# A helical minibinder against a Spartobacteria Zn-dependent protease

The starting design is a 71-residue helical minibinder set against a Zn-dependent protease from unclassified Spartobacteria, possibly one domain of the full protein.

Target: MKFDGDINAPFSHLLRLAEDELLDTLTALPAEICETLRSVPVILEEFPSPEALDDGIADDQLGVFEGGTTADSGIPQPPRIVLWLGNLWDMCEADEAAYREEVRVTLLHEFGHFLGWDEADLFDRGLE

Starting design: SRLAAIILAILRALIPFLKRARDDAWRANRQPGVSPEARERNERLIEALSEAIAEAKELKREIKERYGDEQ

Co-folded model of the target and the binder:
Amino acid sequence: MKFDGDINAPFSHLLRLAEDELLDTLTALPAEICETLRSVPVILEEFPSPEALDDGIADDQLGVFEGGTTADSGIPQPPRIVLWLGNLWDMCEADEAAYREEVRVTLLHEFGHFLGWDEADLFDRGLE
Amino acid sequence: SRLAAIILAILRALIPFLKRARDDAWRANRQPGVSPEARERNERLIEALSEAIAEAKELKREIKERYGDEQ
Repeated sequence: MKFDGDINAPFSHLLRLAEDELLDTLTALPAEICETLRSVPVILEEFPSPEALDDGIADDQLGVFEGGTTADSGIPQPPRIVLWLGNLWDMCEADEAAYREEVRVTLLHEFGHFLGWDEADLFDRGLE
Repeated sequence: SRLAAIILAILRALIPFLKRARDDAWRANRQPGVSPEARERNERLIEALSEAIAEAKELKREIKERYGDEQ
């Protein structure tokens, strides 16, 4: 069933597109980076949960990185990334190509935080 | 019009950039050891970026209503 341009596309469609993009994005990276990033769970949700909102996450937030980076010492909190696919779809106004591009950029932005990149590093790579 | 299409393209790129910057400032305030000065700066940045996002979204809506989606 085609949902390009459908504001009310079901979450399962958004999820399938995001999973395809996640795989394509990771496999396009150098093998060492890809292997490193495969260890970070990527959680795909439609919208921020009530708990996330209580924690201060904006209702229109695109993604978040939580936990320790590759630069942390000691026993860091396990890393994870969350992407809010409904917010990405809404921002892209149901344009599937734009949605996949924003999933990729947001994912790589959050991976950059895991890798310890600062704002200048992300800007230089076109991930801001 | 051509100008409207250009402005919409700019806004389409600007809004996610602003959201990611706001979200990064929020994450920065959750890091251990953030100074009171850095925390206050980040809070001001979150507020300013939230307003900029709202204004950009409103401008985008107004242009689309007046000129339609020309992309």

The binder's first helix makes most of the contacts, running from target M91 and E102, past H109 and H113, to the stretch from D55 to L62. Its second helix offers lysines to target D60 and E93. All structures and binding outcomes here are computed, and none has been measured. Each step is compared with the parent, the best design so far.

## R27->K and K57->Q

One would expect this variant to bind more weakly than the parent. In the first helix, R27 lies against target H113 and hydrogen-bonds to it, whereas lysine pairs with target E110. In the second, neutral Q57 gives up the salt bridge to target D60. Either loss could be responsible.

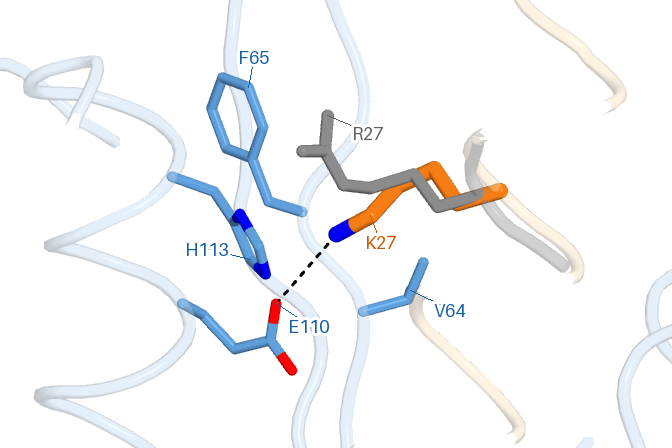
R27->K near target E110 and H113, with the old side chain gray, the new one orange and target residues blue. Dashes in these pictures mark polar contacts in a single prediction; only those that persist from model to model count as bonds in the text.

## W26->T

When W26->T is introduced, the modelled complex is weaker. The first-helix tryptophan covers target loop residues G56 and I57 and hydrogen-bonds to the G56 backbone. Threonine only grazes G56, and new polar contacts from binder R27 and R30 apparently cannot replace the large ring.

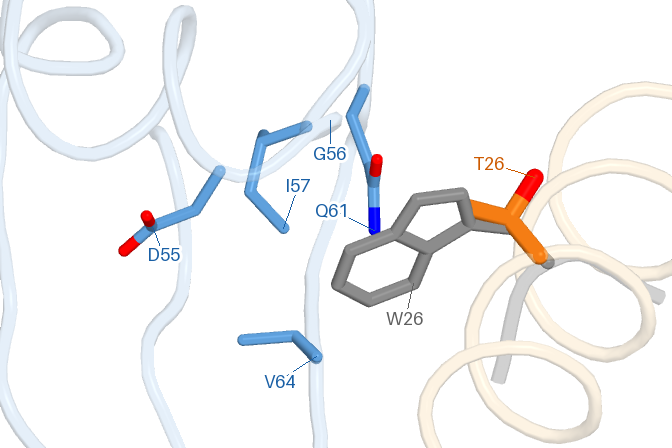
W26->T beside target D55, G56 and I57.

## K19->L and R20->H

Binding is computed to be essentially unaltered by this first-helix pair. L19 keeps the lysine's packing against target D60 and L62, without the D60 salt bridge. H20 rests on target L62, T106 and H109 but loses the arginine's bonds to E102, T106 and the E128 backbone. The effects may offset each other, and the parent stays.

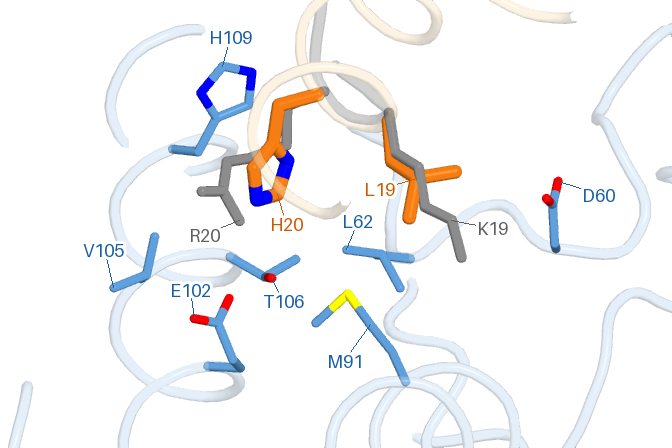
R20->H and K19->L among target D60, L62, E102, T106 and H109.

## K19->L and E70->G

One would expect this pair to bind more tightly than the parent. Leucine again sits against target D60 and L62, a plausible nonpolar partner for the latter, while binder D23 gains a hydrogen bond to target Q61. Position 70, in a loop, makes no lasting contact either way, though removing an acid could help near an acidic target. The credit cannot be divided, and both substitutions are carried forward.

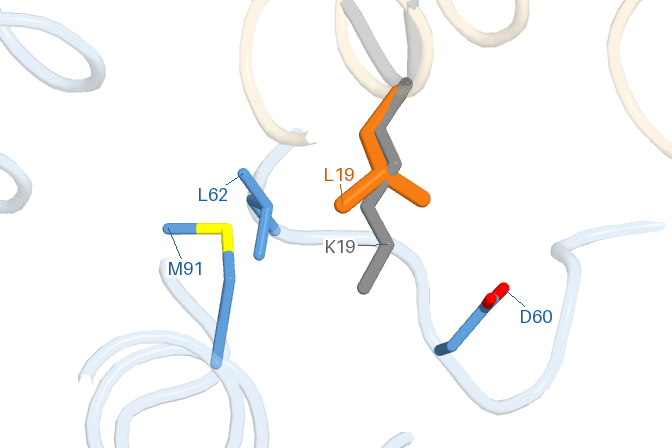
K19->L with target D60, L62 and M91.

## R22->K and D23->W

With these substitutions, the predicted complex is far weaker. In the parent, R22 bridges to target D60 and D23 fits against Q61. Lysine has less reach and tryptophan may be too bulky, but the variant cannot be placed reliably, so both explanations are conjecture.

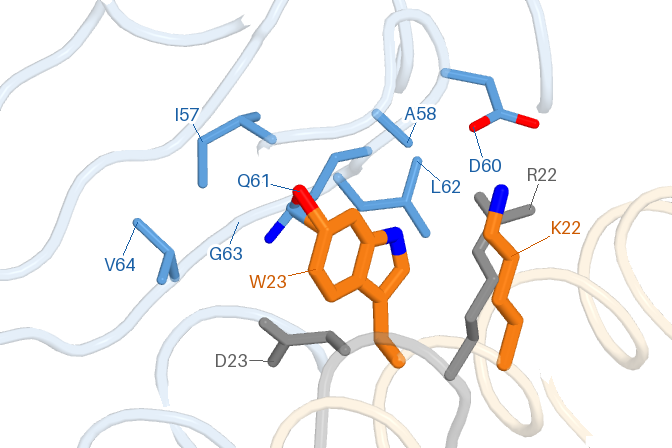
D23->W and R22->K near target D60, Q61 and G63.

## D23->H and K57->R

The calculation gives much weaker binding and no trustworthy placement. Arginine preserves the charge that K57 offers target D60, while histidine puts a ring where D23 meets target Q61. Crowding at 23 is a reasonable suspicion, though neither substitution is isolated.

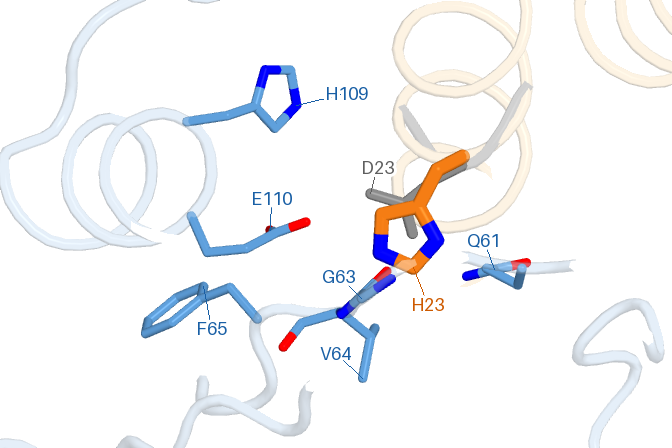
D23->H laid onto the parent's pose, near target Q61, G63 and E110.

## R27->N

One would expect R27->N to bind far more weakly than the parent, and its position on the target is uncertain. R27 lies against target F65 and H113, hydrogen-bonding to the histidine. In this parent, a short neutral side chain seems unable to stand in for it.

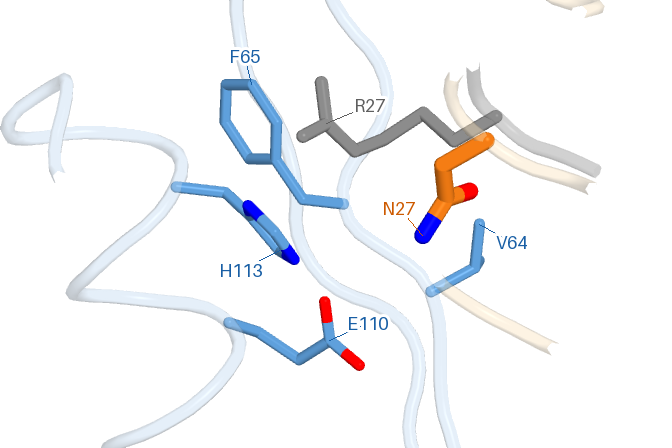
R27->N laid onto the parent's pose, near target F65, E110 and H113.

## P16->N

When P16->N is introduced, the modelled complex is much weaker. The first-helix proline nestles against target M91 and E102. Asparagine still touches M91 and hydrogen-bonds to E102, but binder I15 loses M91 and D23 loses its packing on target Q61. The compact, nonpolar ring probably helps seat the helix.

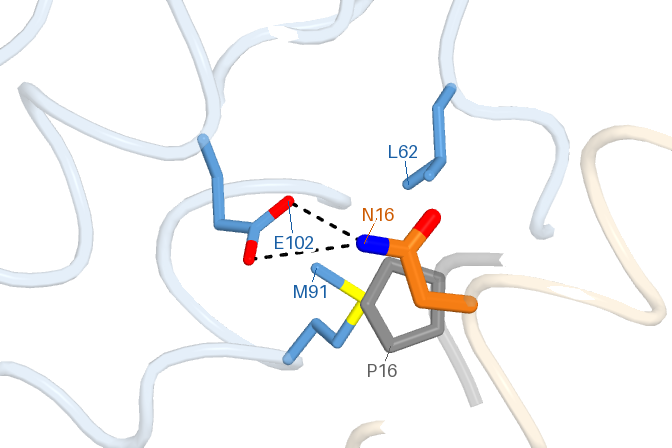
P16->N with target L62, M91 and E102.

## I15->P and R30->N

Computed binding is weaker for this pair. I15 rests on target M91 and R30 hydrogen-bonds to the target's D55 backbone; neither replacement keeps a stable contact. Binder K57 also loses target D60. A second proline beside P16 may distort the helix, but its share is unknown.

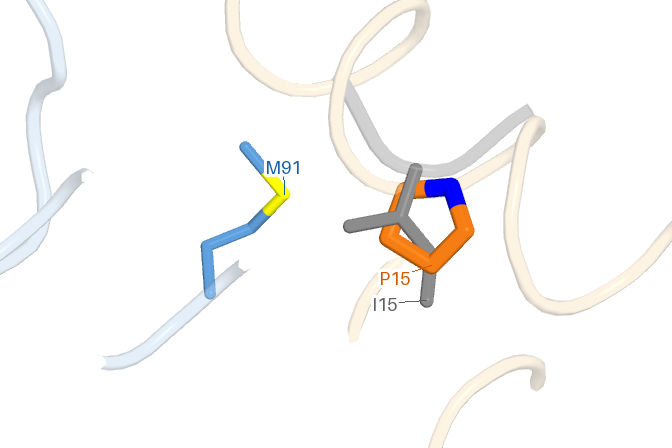
I15->P beside target M91.

## I53->E and K64->E

One would expect far weaker binding here, and no convincing arrangement emerges. Both positions are in the second helix, where I53 brushes target D60 and K64 bridges to target E93. Each glutamate would face another carboxylate, making repulsion a likely cause.

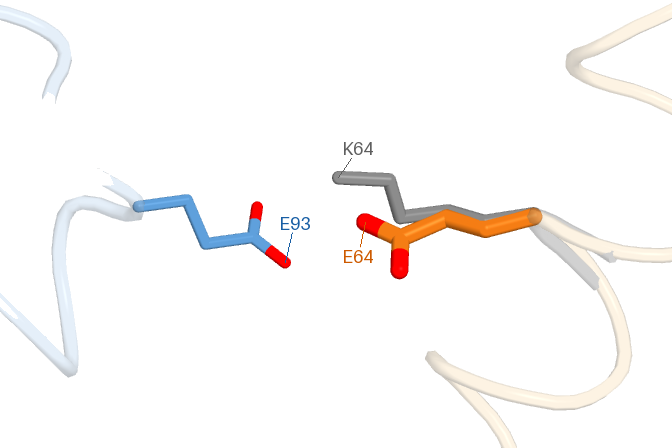
K64->E laid onto the parent's pose, opposite target E93.

## R22->I

With R22->I, the predicted complex is far weaker and its geometry unresolved. Isoleucine cannot form the arginine's salt bridge to target D60, which suggests that this pairing helps anchor the first helix.

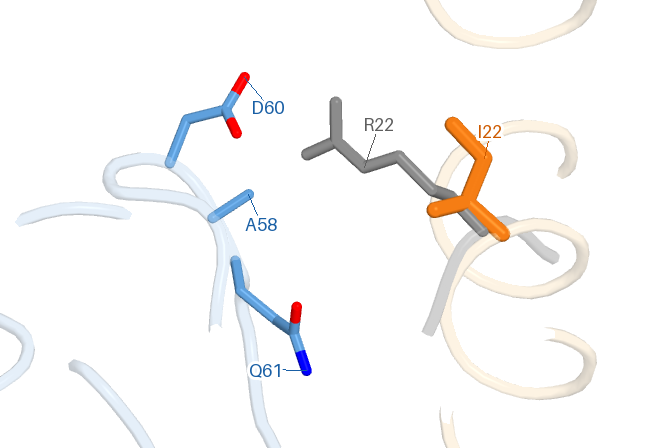
R22->I laid onto the parent's pose, near target A58, D60 and Q61.

## D23->S

Tighter binding is computed for D23->S. The aspartate hydrogen-bonds to target Q61 but sits close to the like charge of target E110. Serine keeps the Q61 contact, removes that charge and adds a hydrogen bond to the target's G63 backbone, although binder W26 loses its bond to G56. A small, neutral, polar group appears to suit this spot, and S23 is carried forward.

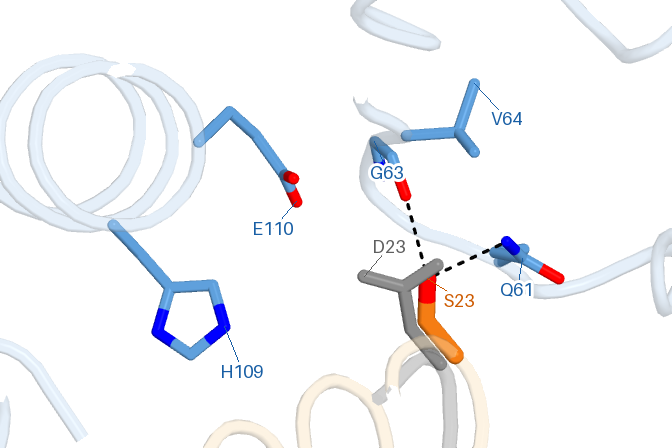
D23->S among target Q61, G63 and E110.

## I53->R

One would expect I53->R to bind far more weakly than the parent, with no dependable placement. I53 hardly reaches target D60, so the contacts do not explain this. Since both charges fare poorly here, glutamate as part of a pair, isoleucine may be supporting the binder's own fold.

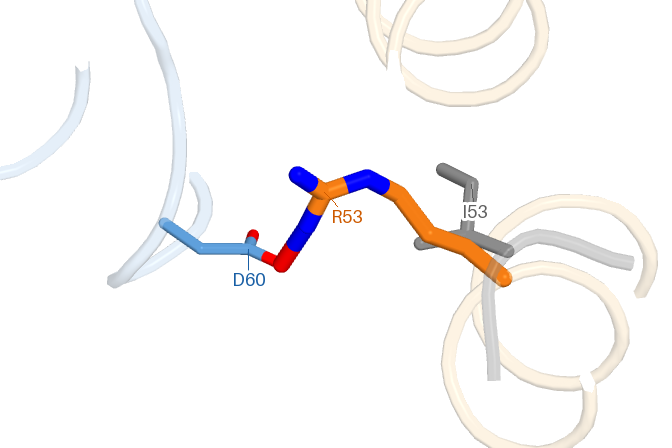
I53->R laid onto the parent's pose, near target D60.

## R27->N with S23 present

When R27->N is introduced into this parent, the modelled complex is about as tight. Asparagine gives up target H113 but hydrogen-bonds to the backbone of target F65. The same substitution was very costly alongside D23, so serine seems to make the interface less dependent on R27. The parent keeps its arginine.

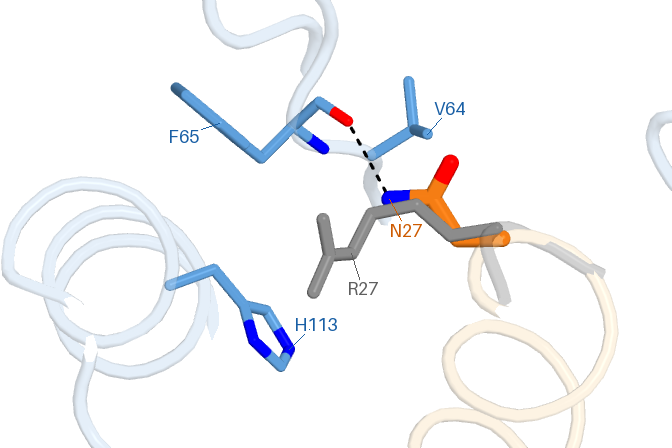
R27->N with target V64, F65 and H113.

## R27->E and K60->H

The calculation gives weaker binding. E27 touches target V64 and bonds to the F65 backbone, but loses H113 and brings negative charge near target E110. In the second helix, H60 loses the lysine's salt bridge to target E93. Both plausibly worsen the charge match.

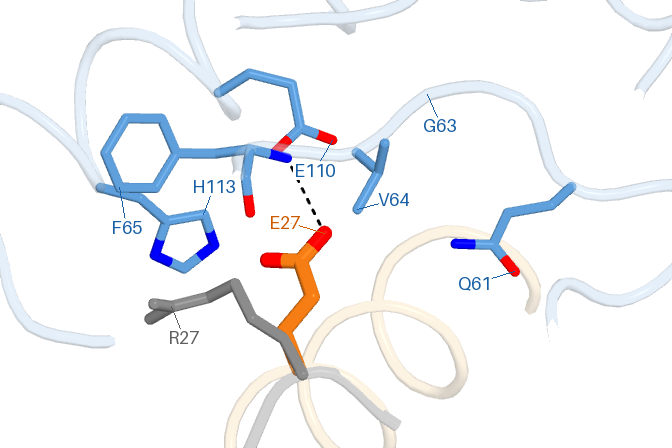
R27->E among target V64, F65, E110 and H113.

## K57->M

One would expect K57->M to bind far more weakly than the parent, and the pose becomes doubtful. Methionine has similar length but no charge to offer target D60. Together with the earlier glutamine variant, this points to the salt bridge as important.

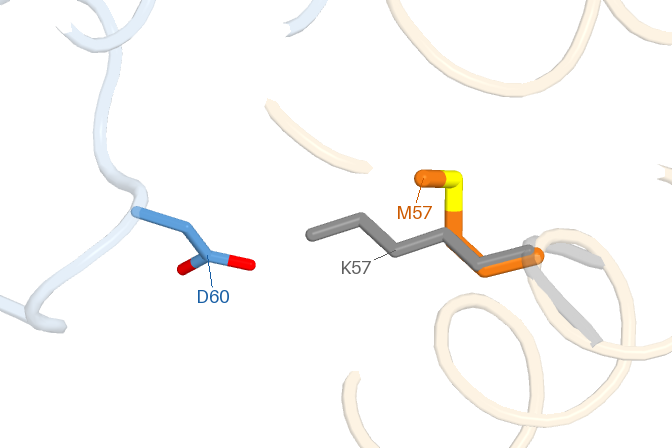
K57->M laid onto the parent's pose, near target D60.

## What this target wants

The best design carries K19->L, D23->S and E70->G. It is predicted to bind far better than the start, with a confidently modelled interface.

Final design: SRLAAIILAILRALIPFLLRARSDAWRANRQPGVSPEARERNERLIEALSEAIAEAKELKREIKERYGDGQ

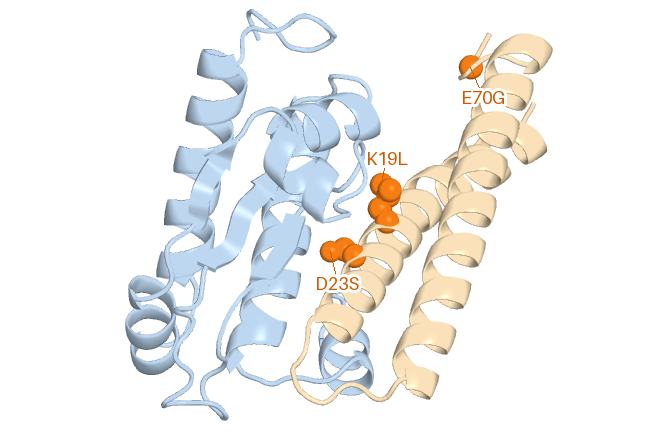
The final complex, with the target pale blue, the binder pale orange and side chains that differ from the start as orange spheres.

The predictions favor positive charge facing the target's acids: R22 and K57 at target D60 and, on less direct evidence, K60 and K64 at target E93. They favor nonpolar packing from I15 and P16 at target M91, L19 at target L62, and a large ring at 26 over target D55 to I57. Position 23 does best with small, neutral serine, bonding to target Q61 and G63. R27 meets target F65 and H113, though asparagine serves once S23 is present. R20 bonds to target E102 and T106, but histidine is tolerated alongside L19.

The predictions argue against stripping the charges that face target D60, shrinking W26, making P16 polar or charging I53. Judging from paired substitutions, bulky rings at 23 and new acids opposite target E93 or E110 are also best avoided.